# Antibody Fv design against a bacterial nucleotidyltransferase domain

This site posed a problem of mixed chemistry: charged and polar side chains on helices and loops lay beside nonpolar ones, and a binder had to cover the latter without stranding a charge away from water. The target was a bacterial nucleotidyltransferase domain-containing protein, and the binder was an antibody Fv. Every structure and binding effect described here was inferred by computation, and none was observed experimentally.

Target: MMSIDFKISENQVKDSLKHIIPQIVAEISPQKIILFGSAARNDSEKFNDIDLLIIVKDGVHRRQTAQHLYKTIRSGAVPIDFVVATETDIDLYRTVKGYVYFKALKEGVTLYEA

Starting design: VH: DVQLQESGPSLVKPSQTLSLTCSVTGDSLTSDLWSWIRKFPGNRLEYMGYVSLKLPNFYNPSLKSRISITRDTSKNQYYLDLNSVTTEDTATYYCANSDLTYWGQGTLVTVSA VL: DIVLTQSPATLSVTPGNSVSLSCRASQSVRSFLHWYQQKSHESPRLLIKYANKLESGIPSRFSGSGSGTDFTLSINSVETEDFGMYFCQQDFILFYTFGGGTKLEIK

Predicted starting complex, target first:
């Protein structure tokens, strides 16, 4: 089994983000992009994927936007998970424990802000 | 060895477009991302953005309505256009490669009436 | 934006003594913090990549340390050629940012 292929390094994370952030910005014009999960913590030698919280203006369809990103953004060897939220979603749920927004906002790294 | 050199006018009037050229030798524009950086009076450095063949251009959000970075691979040159300049755009402008290892000499552009 | 705060703004030192320059980031930049020297009328010169990796051709009296948000550039036995400006720069996120600089001057 090729399970070792899912381990990623700090340089692979940085290189992947360098390539995908401009694509995301060009495709959907987000308000903010936050890196969270294991890649945002100091578990750098043993990442499985890159987790991105992508904050968009109200009125943008969250699911359609995520589907669009999955279809258009290619990371190569590094898997990427897109979580799309509106500004109102963030205002409503930023403090609710158990939601991905809580952890992402608490421990995440802001990669882009319009 | 990669070398970069900025060229263009040293004086631009307010409201005009500041236009600069970076000439690259020792590497092809197709092999990297190519950047513009400026240094204001008082030594503050600001990353302006880059041009690439492979990726969408990226511009500093504070400049995105005014900035355009373009390229001409046949001349191995890339260009900065900054529209609607004010005296606040007076700075030394540098071109550089993607990891900012190689820099041009810099060119001072003064925006003055 | 990731803000890089350098201190002190000016550091006066007698040649032969050692100094440390600080750079603090508003968010973690992991190891993606680089140090540049800029002398008067010159372009920035890369000294240290990735917090602690000395660039080829740079004297071994320069060294870097730190990760995350706190970084230090150290110069053992400062020489007269070392006087000038020092900048930190992050490239963890694509909107690259620079510190405000530390001027190293003769005491």
């Amino acid at each position: 089994m090729m399970s070792i292929d899912f381990k990623i390094s700090e340089n692979q994370v940085k290189d992947s983000l360098k390539h995908i952030i401009p694509q995301i910005v060009a495709e959907i014009s987000p308000q903010k992009i936050i890196l969270f999960g294991s890649a945002a913590r100091n578990d750098s030698e043993k990442f499985n994927d890159i987790d991105l919280l992508i904050i968009v203006k109200d009125g943008v369809h969250r699911r359609q936007t995520a589907q669009h990103l999955y279809k258009t953004i290619r990371s190569g060897a590094v898997p990427i998970d897109f979580v799309v939220a509106t500004e109102t979603d963030i205002d409503l749920y930023r403090t609710v424990k158990g939601y991905v927004y809580f952890k992402a906002l608490k421990e995440g790294v802001t990669l882009y802000e319009a | 060895d990669v070398q970069l050199q900025e060229s263009g006018p040293s004086l631009v009037k307010p409201s005009q477009t500041l236009s600069l050229t970076c000439s690259v030798t020792g590497d092809s524009l197709t092999s990297d991302l190519w950047s513009w950086i400026r240094k204001f009076p008082g030594n503050r450095l600001e990353y302006m953005g880059y041009v690439s063949l492979k990726l969408p251009n990226f511009y500093n959000p504070s400049l995105k309505s005014r900035i355009s970075i373009t390229r001409d691979t046949s001349k191995n040159q890339y260009y900065l256009d900054l529209n609607s300049v004010t005296t606040e755009d007076t700075a030394t402008y540098y071109c550089a490669n993607s990891d900012l290892t190689y820099w041009g000499q810099g060119t001072l552009v003064t925006v003055s009436a | 934006d990731i803000v890089l705060t350098q201190s002190p703004a000016t550091l006066s030192v007698t040649p032969g003594n050692s100094v440390s320059l600080s750079c603090r980031a508003s968010q973690s930049v992991r190891s993606f913090l680089h140090w540049y020297q800029q002398k008067s009328h010159e372009s920035p010169r890369l000294l240290i990549k990735y917090a602690n990796k000395l660039e080829s051709g740079i004297p071994s009296r320069f060294s870097g340390s730190g990760s995350g948000t706190d970084f230090t550039l150290s110069i053992n036995s400062v020489e007269t050629e070392d006087f000038g400006m020092y900048f930190c720069q992050q490239d963890f996120i694509l909107f690259y940012t620079f510190g405000g600089g530390t001027k190293l001057e003769i005491k």

Numbering runs sequentially along each chain and follows no antibody scheme. Binder residues are labelled heavy-chain or light-chain; all others belong to the target.

In the starting model, light-chain Arg30 and Asp91 formed salt bridges with Glu10 and Lys14, while light-chain Phe32 lay against Glu10, Asn11 and Lys14. Light-chain Gln27 hydrogen-bonded to the Thr110 backbone, and light-chain Ile93 and Leu94 met Leu111 and Pro22. Heavy-chain Leu33, Leu55 and Pro56 covered helical residues from Lys18 to Ala26, and heavy-chain Phe58 met Tyr112. Each trial was built on and compared with the best design so far, called the working design.

Trial 1. With light-chain F32Y/D91Y in place, the target was predicted to be engaged less well than by the starting design. Both original side chains had contacted Lys14, the aspartate through a salt bridge, and the variant could not be placed reliably. Trading that charge for a bulky ring was a plausible cause, although the two swaps were not separated.

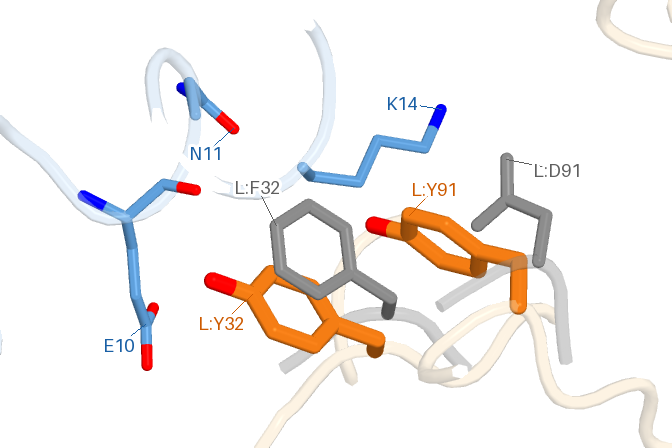
Light-chain F32Y/D91Y overlaid on the earlier pose near Glu10, Asn11 and Lys14, with old side chains gray, new ones orange and target residues blue. The close-ups each come from a single predicted structure, whose polar contacts are dashed; the text counts only contacts that most of the models share.

Trial 2. The binder was changed by heavy-chain P56S and light-chain R30Q, and predicted binding was impaired. The proline had rested on Gln23 and Ala26, while the arginine had paired with Glu10 and hydrogen-bonded to the Ala39 backbone. No dependable pose emerged. Serine offers less nonpolar surface and glutamine has no charge, so either swap could have contributed.

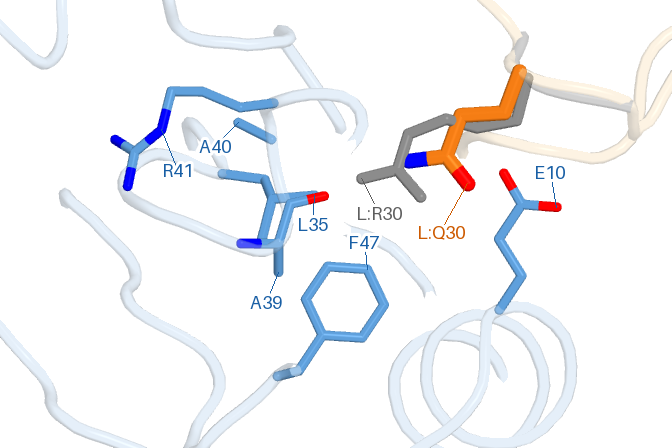
Light-chain R30Q overlaid on the earlier pose, with target residues including Glu10, Ala39 and Phe47.

Trial 3. Light-chain D91T was computed to be affinity-reducing. The aspartate had formed a salt bridge with Lys14, and with threonine the binding arrangement became uncertain. Because this swap stood alone, it suggested that a small polar group could not stand in for a carboxylate opposite this lysine.

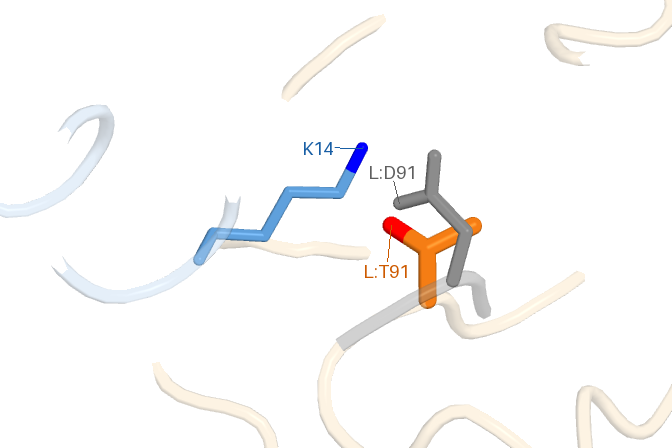
Light-chain D91T overlaid on the earlier pose beside Lys14.

Trial 4. Heavy-chain L33Y with light-chain F32P was predicted to bind more loosely than the working design. The leucine had lain against Lys18, and the phenylalanine across Glu10, Asn11 and Lys14. The variant had no trustworthy pose. Proline removes a broad aromatic face and constrains the backbone, while tyrosine adds bulk; their shares of the loss were unknown.

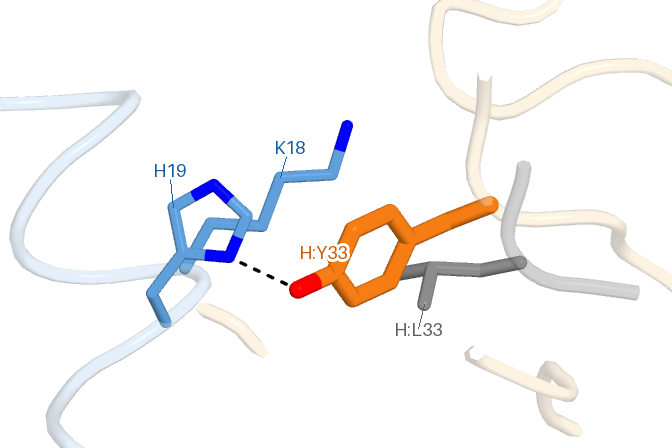
Heavy-chain L33Y near Lys18 and His19.

Trial 5. Introducing light-chain Y96Q gave looser predicted binding. The tyrosine had only grazed Lys18, yet the glutamine variant could not be positioned with confidence. So small a contact did not explain the loss, and the ring may instead have supported the shape of light-chain CDR3.

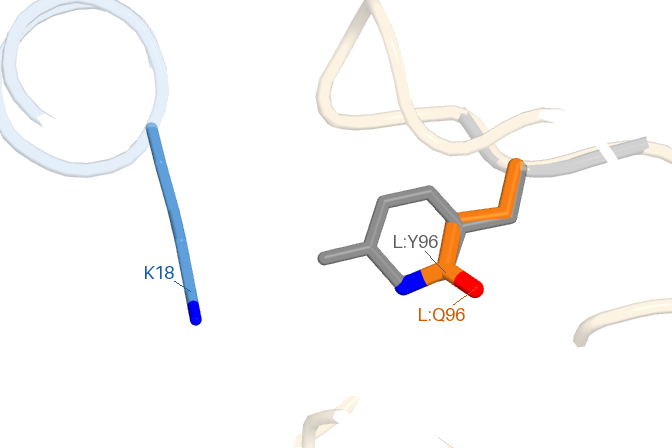
Light-chain Y96Q overlaid on the earlier pose beside Lys18.

Trial 6. With light-chain S31T in place, modelled engagement was worse than in the working design. The serine had been in marginal contact with Glu10, and the threonine variant's pose was unresolved. Threonine keeps the hydroxyl but adds a methyl branch, which may have crowded the loop, though the contacts gave no clear reason.

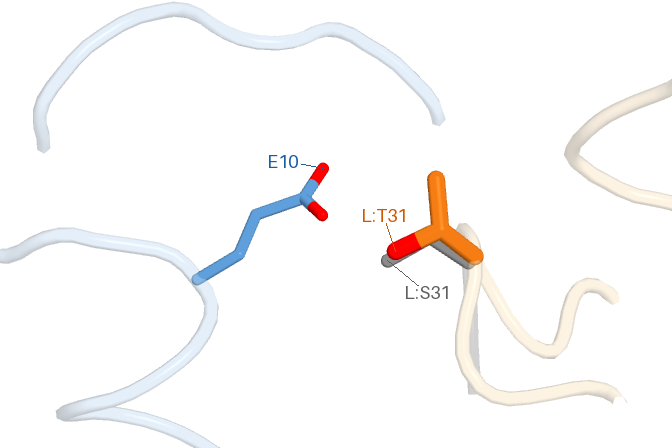
Light-chain S31T beside Glu10.

Trial 7. Heavy-chain S98D enhanced predicted binding. The serine in heavy-chain CDR3 had scarcely reached Lys18, whereas the aspartate formed a salt bridge with it. Giving this helical lysine an oppositely charged partner was the likely source of the gain. The variant became the working design.

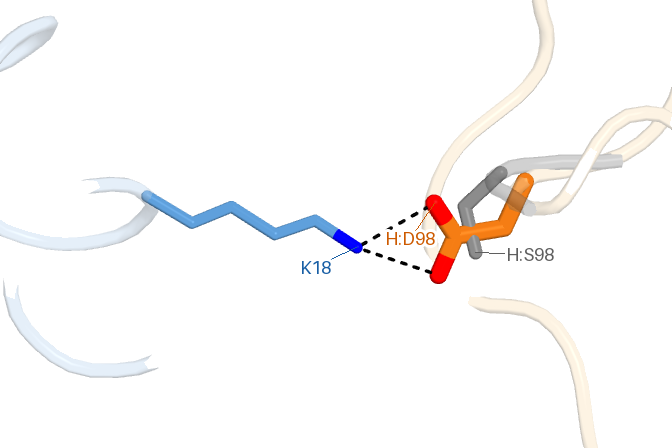
Heavy-chain S98D beside Lys18.

Trial 8. Heavy-chain L33H/D99E was computed to be affinity-enhancing. Histidine lay against Lys18 as leucine had, and glutamate just reached that lysine where the shorter aspartate had made no lasting target contact. Light-chain Leu94 also came to rest on Lys18. A more polar, acidic setting may have suited the lysine's charged tip, but neither swap could be credited alone. Both were carried forward.

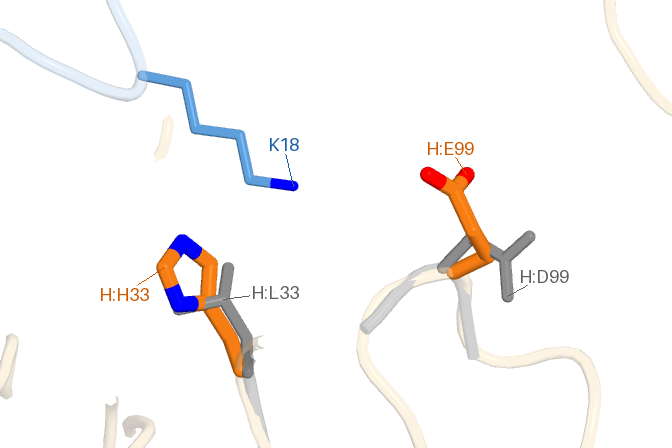
Heavy-chain L33H/D99E around Lys18.

Trial 9. Heavy-chain P56L was flagged as probably much looser than the working design in the predictions. Proline had sat against Gln23 and Ala26, and leucine left no credible pose. Together with the serine variant in trial 2, this suggested that proline's compact ring or its restraint of heavy-chain CDR2 mattered more than nonpolar character alone.

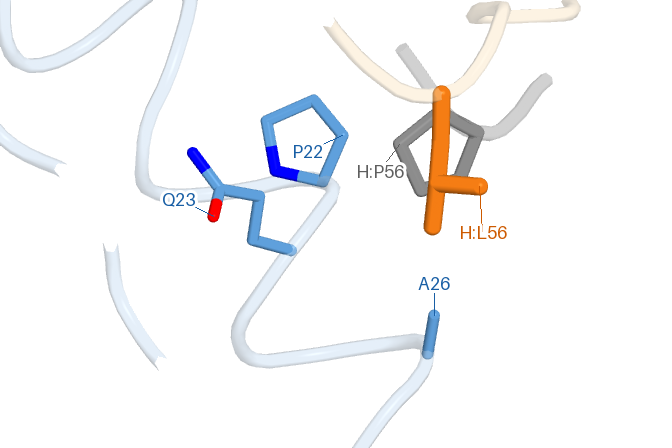
Heavy-chain P56L near Pro22, Gln23 and Ala26.

Trial 10. On introducing light-chain D91N, predicted binding loosened. The salt bridge to Lys14 gave way to a glancing contact, and a new contact between light-chain Arg30 and Phe47 did not compensate. Asparagine nearly matches aspartate in shape, so this was the clearest evidence that the charge mattered, consistent with the threonine and tyrosine variants.

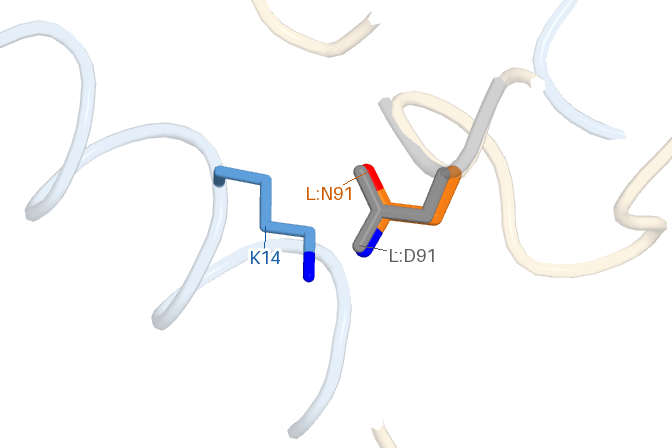
Light-chain D91N beside Lys14.

Trial 11. With light-chain Y96M in place, the target was predicted to be engaged far less well. The tyrosine had again only brushed Lys18, and the variant had no reliable placement. Neither polar glutamine nor nonpolar methionine had replaced it successfully, which pointed to a role for the ring or its hydroxyl that direct contacts did not reveal.

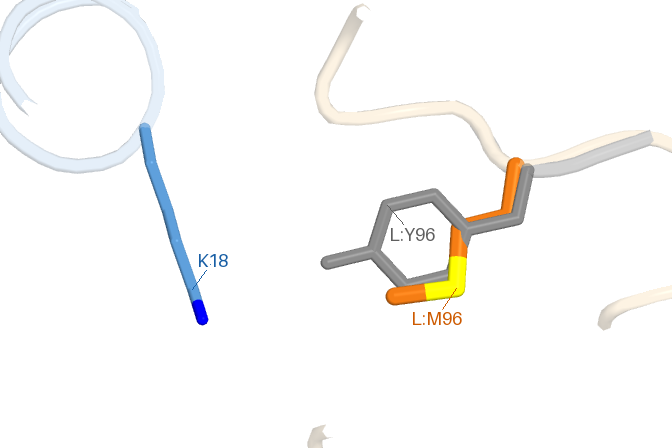
Light-chain Y96M overlaid on the earlier pose beside Lys18.

Trial 12. The binder was changed by heavy-chain K54D, with no net effect on predicted binding. Neither side chain held a steady target contact, which probably explained why reversing the charge mattered so little. Elsewhere, light-chain Arg30 gained a hydrogen bond to Asn42, and light-chain Gln27 lost its bond to the Thr110 backbone. The swap was not kept.

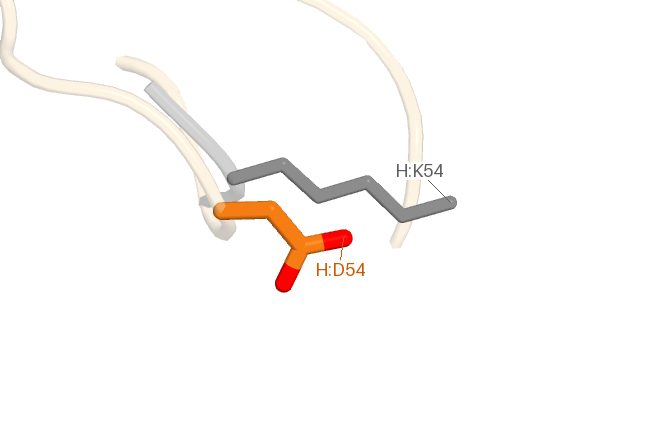
Heavy-chain K54D, with no target residue close enough to be drawn.

Trial 13. Heavy-chain D98E with light-chain F92A was computed to be strongly affinity-reducing. The aspartate had paired with Lys18, and the phenylalanine had lightly touched Val13 and Lys14. The variant's position on the target was uncertain. Glutamate keeps the charge but shifts it outward, and alanine removes a whole ring, so altered salt-bridge geometry or lost packing could have been responsible.

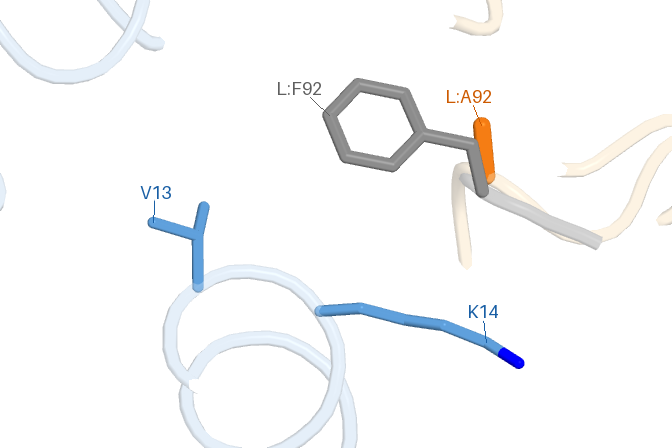
Light-chain F92A overlaid on the earlier pose near Val13 and Lys14.

Trial 14. Heavy-chain L53Y with light-chain F95L was probably indistinguishable from the working design in predicted binding. Heavy-chain position 53 made no stable target contact with either residue, and the light-chain swap gave up a contact with Tyr112. Heavy-chain Phe58 left Pro22 and Tyr112, and light-chain Leu94 left Lys18, while light-chain Tyr96 gained a hydrogen bond to Lys18. These changes may have offset one another. Neither swap was kept.

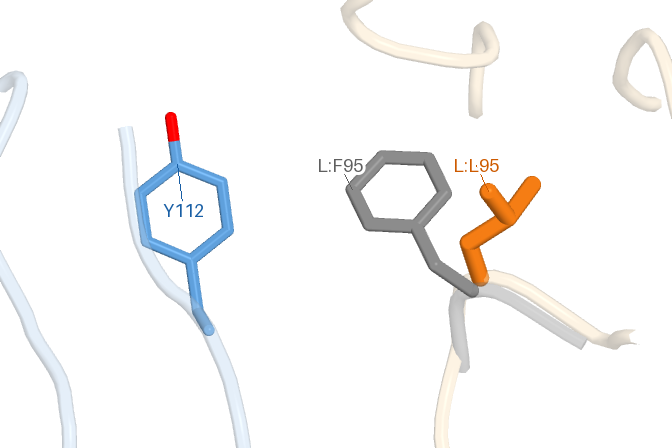
Light-chain F95L near Tyr112.

Trial 15. Introducing light-chain Y50K gave tighter predicted binding. The tyrosine in light-chain CDR2 had lacked a persistent target contact, whereas the long, flexible lysine hydrogen-bonded to Asn11. Light-chain Arg30 also exchanged its bond to the Ala39 backbone for bonds to the Arg41 and Ser44 backbones, and settled against Phe47. Both the new polar contact and this rearrangement may have helped. The variant became the working design.

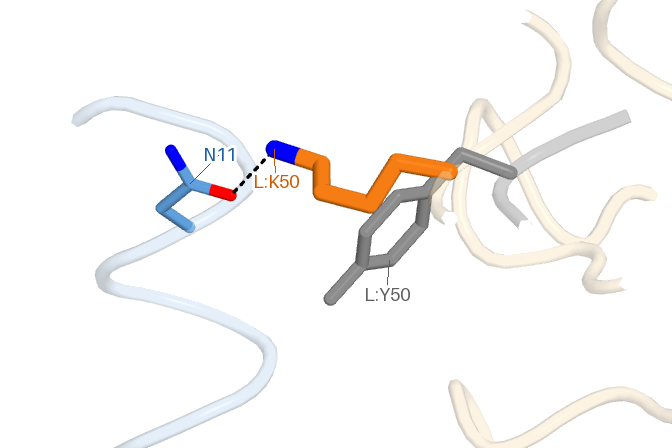
Light-chain Y50K beside Asn11.

Trial 16. With light-chain S28G/L94I in place, modelled engagement was better than in the working design. Glycine gave up the serine's hydrogen bond to Asn42 and just touched Val109, while isoleucine kept the leucine's contacts with Lys18 and Pro22 but not Ile21. Light-chain Ser67, in the framework, now bonded to Asn42, light-chain Arg30 regained the Ala39 backbone, and heavy-chain Pro56 met Pro22. Heavy-chain Phe58 lost Pro22 and Tyr112, and light-chain Phe32 lost Asn11. The gain may have reflected a resettling of the loops and could not be assigned to either swap. Both were carried forward.

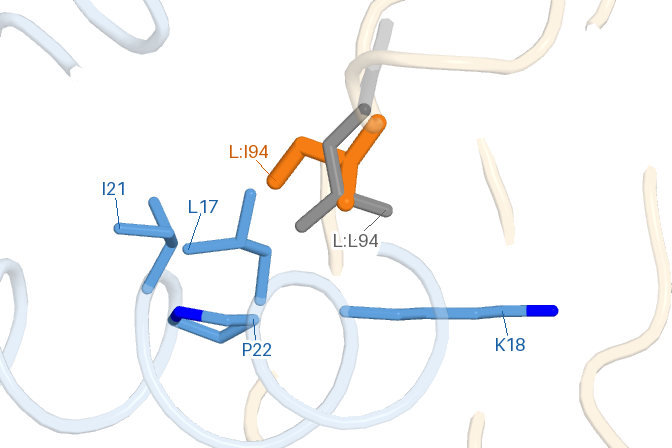
Light-chain L94I near Leu17, Lys18, Ile21 and Pro22.

Trial 17. The binder was changed by light-chain F32H/F92Y, and predicted binding was severely impaired. The first phenylalanine had covered Glu10 and Lys14, and the second by now lay against Leu35 and Val109. No convincing pose remained. Both swaps put polar atoms on nonpolar rings, which may have been costly where those rings were shielded from water, but their effects were not separated.

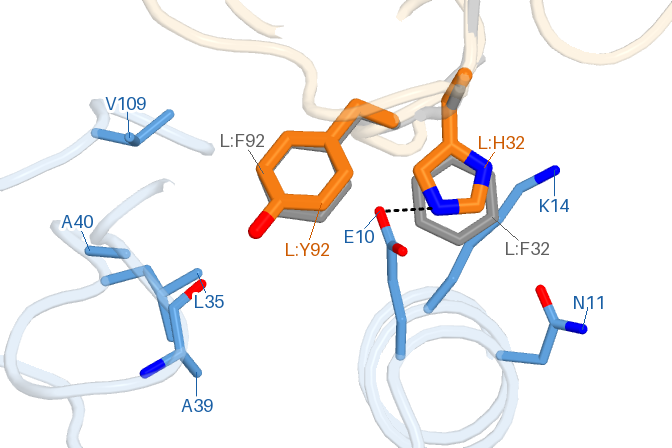
Light-chain F32H/F92Y with target residues including Glu10, Lys14, Leu35 and Val109.

Trial 18. Light-chain R30G/F32Y was computed to be strongly affinity-reducing. The arginine had paired with Glu10, rested on Phe47 and bonded to the backbones of Ala39, Arg41 and Ser44, while the phenylalanine had covered Glu10 and Lys14. The variant could not be placed dependably. Glycine can supply none of those side-chain interactions, making it a likely cause, although the tyrosine may also have contributed.

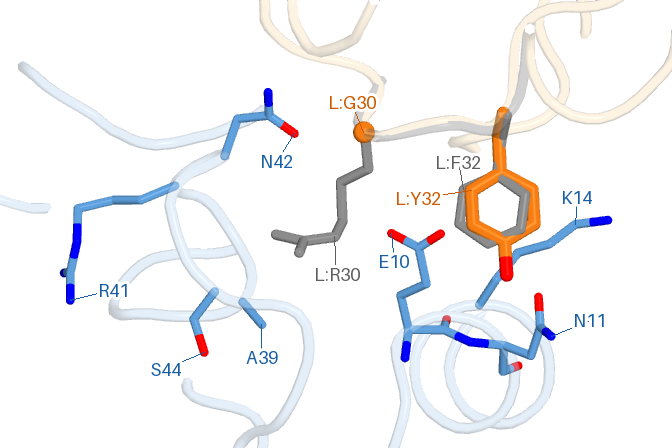
Light-chain R30G/F32Y overlaid on the earlier pose, with target residues including Glu10, Lys14, Ala39, Arg41 and Ser44.

The best design overall came from trial 16 and carried heavy-chain L33H/S98D/D99E and light-chain S28G/Y50K/L94I. It was predicted to bind far better than the starting design, with a confidently modelled interface.

Final design: VH: DVQLQESGPSLVKPSQTLSLTCSVTGDSLTSDHWSWIRKFPGNRLEYMGYVSLKLPNFYNPSLKSRISITRDTSKNQYYLDLNSVTTEDTATYYCANDELTYWGQGTLVTVSA VL: DIVLTQSPATLSVTPGNSVSLSCRASQGVRSFLHWYQQKSHESPRLLIKKANKLESGIPSRFSGSGSGTDFTLSINSVETEDFGMYFCQQDFIIFYTFGGGTKLEIK

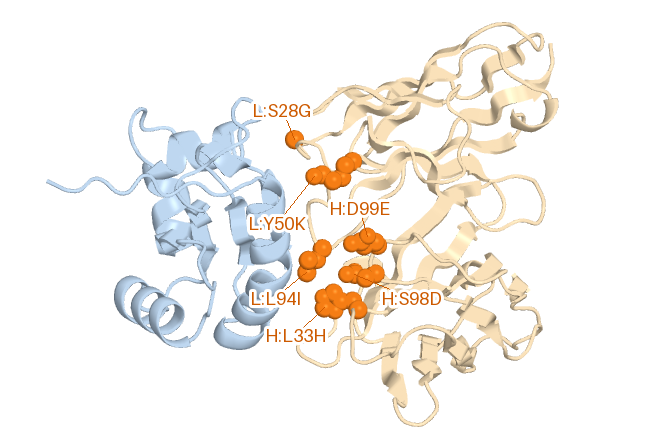
The whole final complex, with the target pale blue, the binder pale orange and side chains that differ from the start shown as orange spheres.

The predictions favored a matching partner for the target's charged helical residues: light-chain Asp91 for Lys14, heavy-chain Asp98 for Lys18, and light-chain Arg30 for Glu10. The aspartates were supported by single swaps. The arginine was only replaced alongside other swaps, but its long side chain also reached the backbones of Ala39, Arg41 and Ser44. Hydrogen bonds from light-chain Lys50 to Asn11, Ser31 to Glu10, Ser67 to Asn42 and Gln27 to the Thr110 backbone completed the polar interface.

Around these, the models favored close-fitting, mostly nonpolar side chains: light-chain Phe32 over Glu10 and Lys14, Phe92 on Leu35 and Val109, Ile93 on Leu111, and Ile94 on Lys18 and Pro22. Heavy-chain His33 lay against Lys18, Leu55 against His19 and Gln23, and Pro56 against Pro22 and Ala26. Contact with Tyr112 appeared dispensable.

The predictions argued against neutralizing light-chain Asp91, replacing heavy-chain Pro56, branching light-chain Ser31, or exchanging light-chain Tyr96 for a flexible side chain, even though the last two had little target contact when tested. They also favored keeping light-chain Arg30, Phe32 and Phe92, with the caution that these were only ever changed in paired swaps.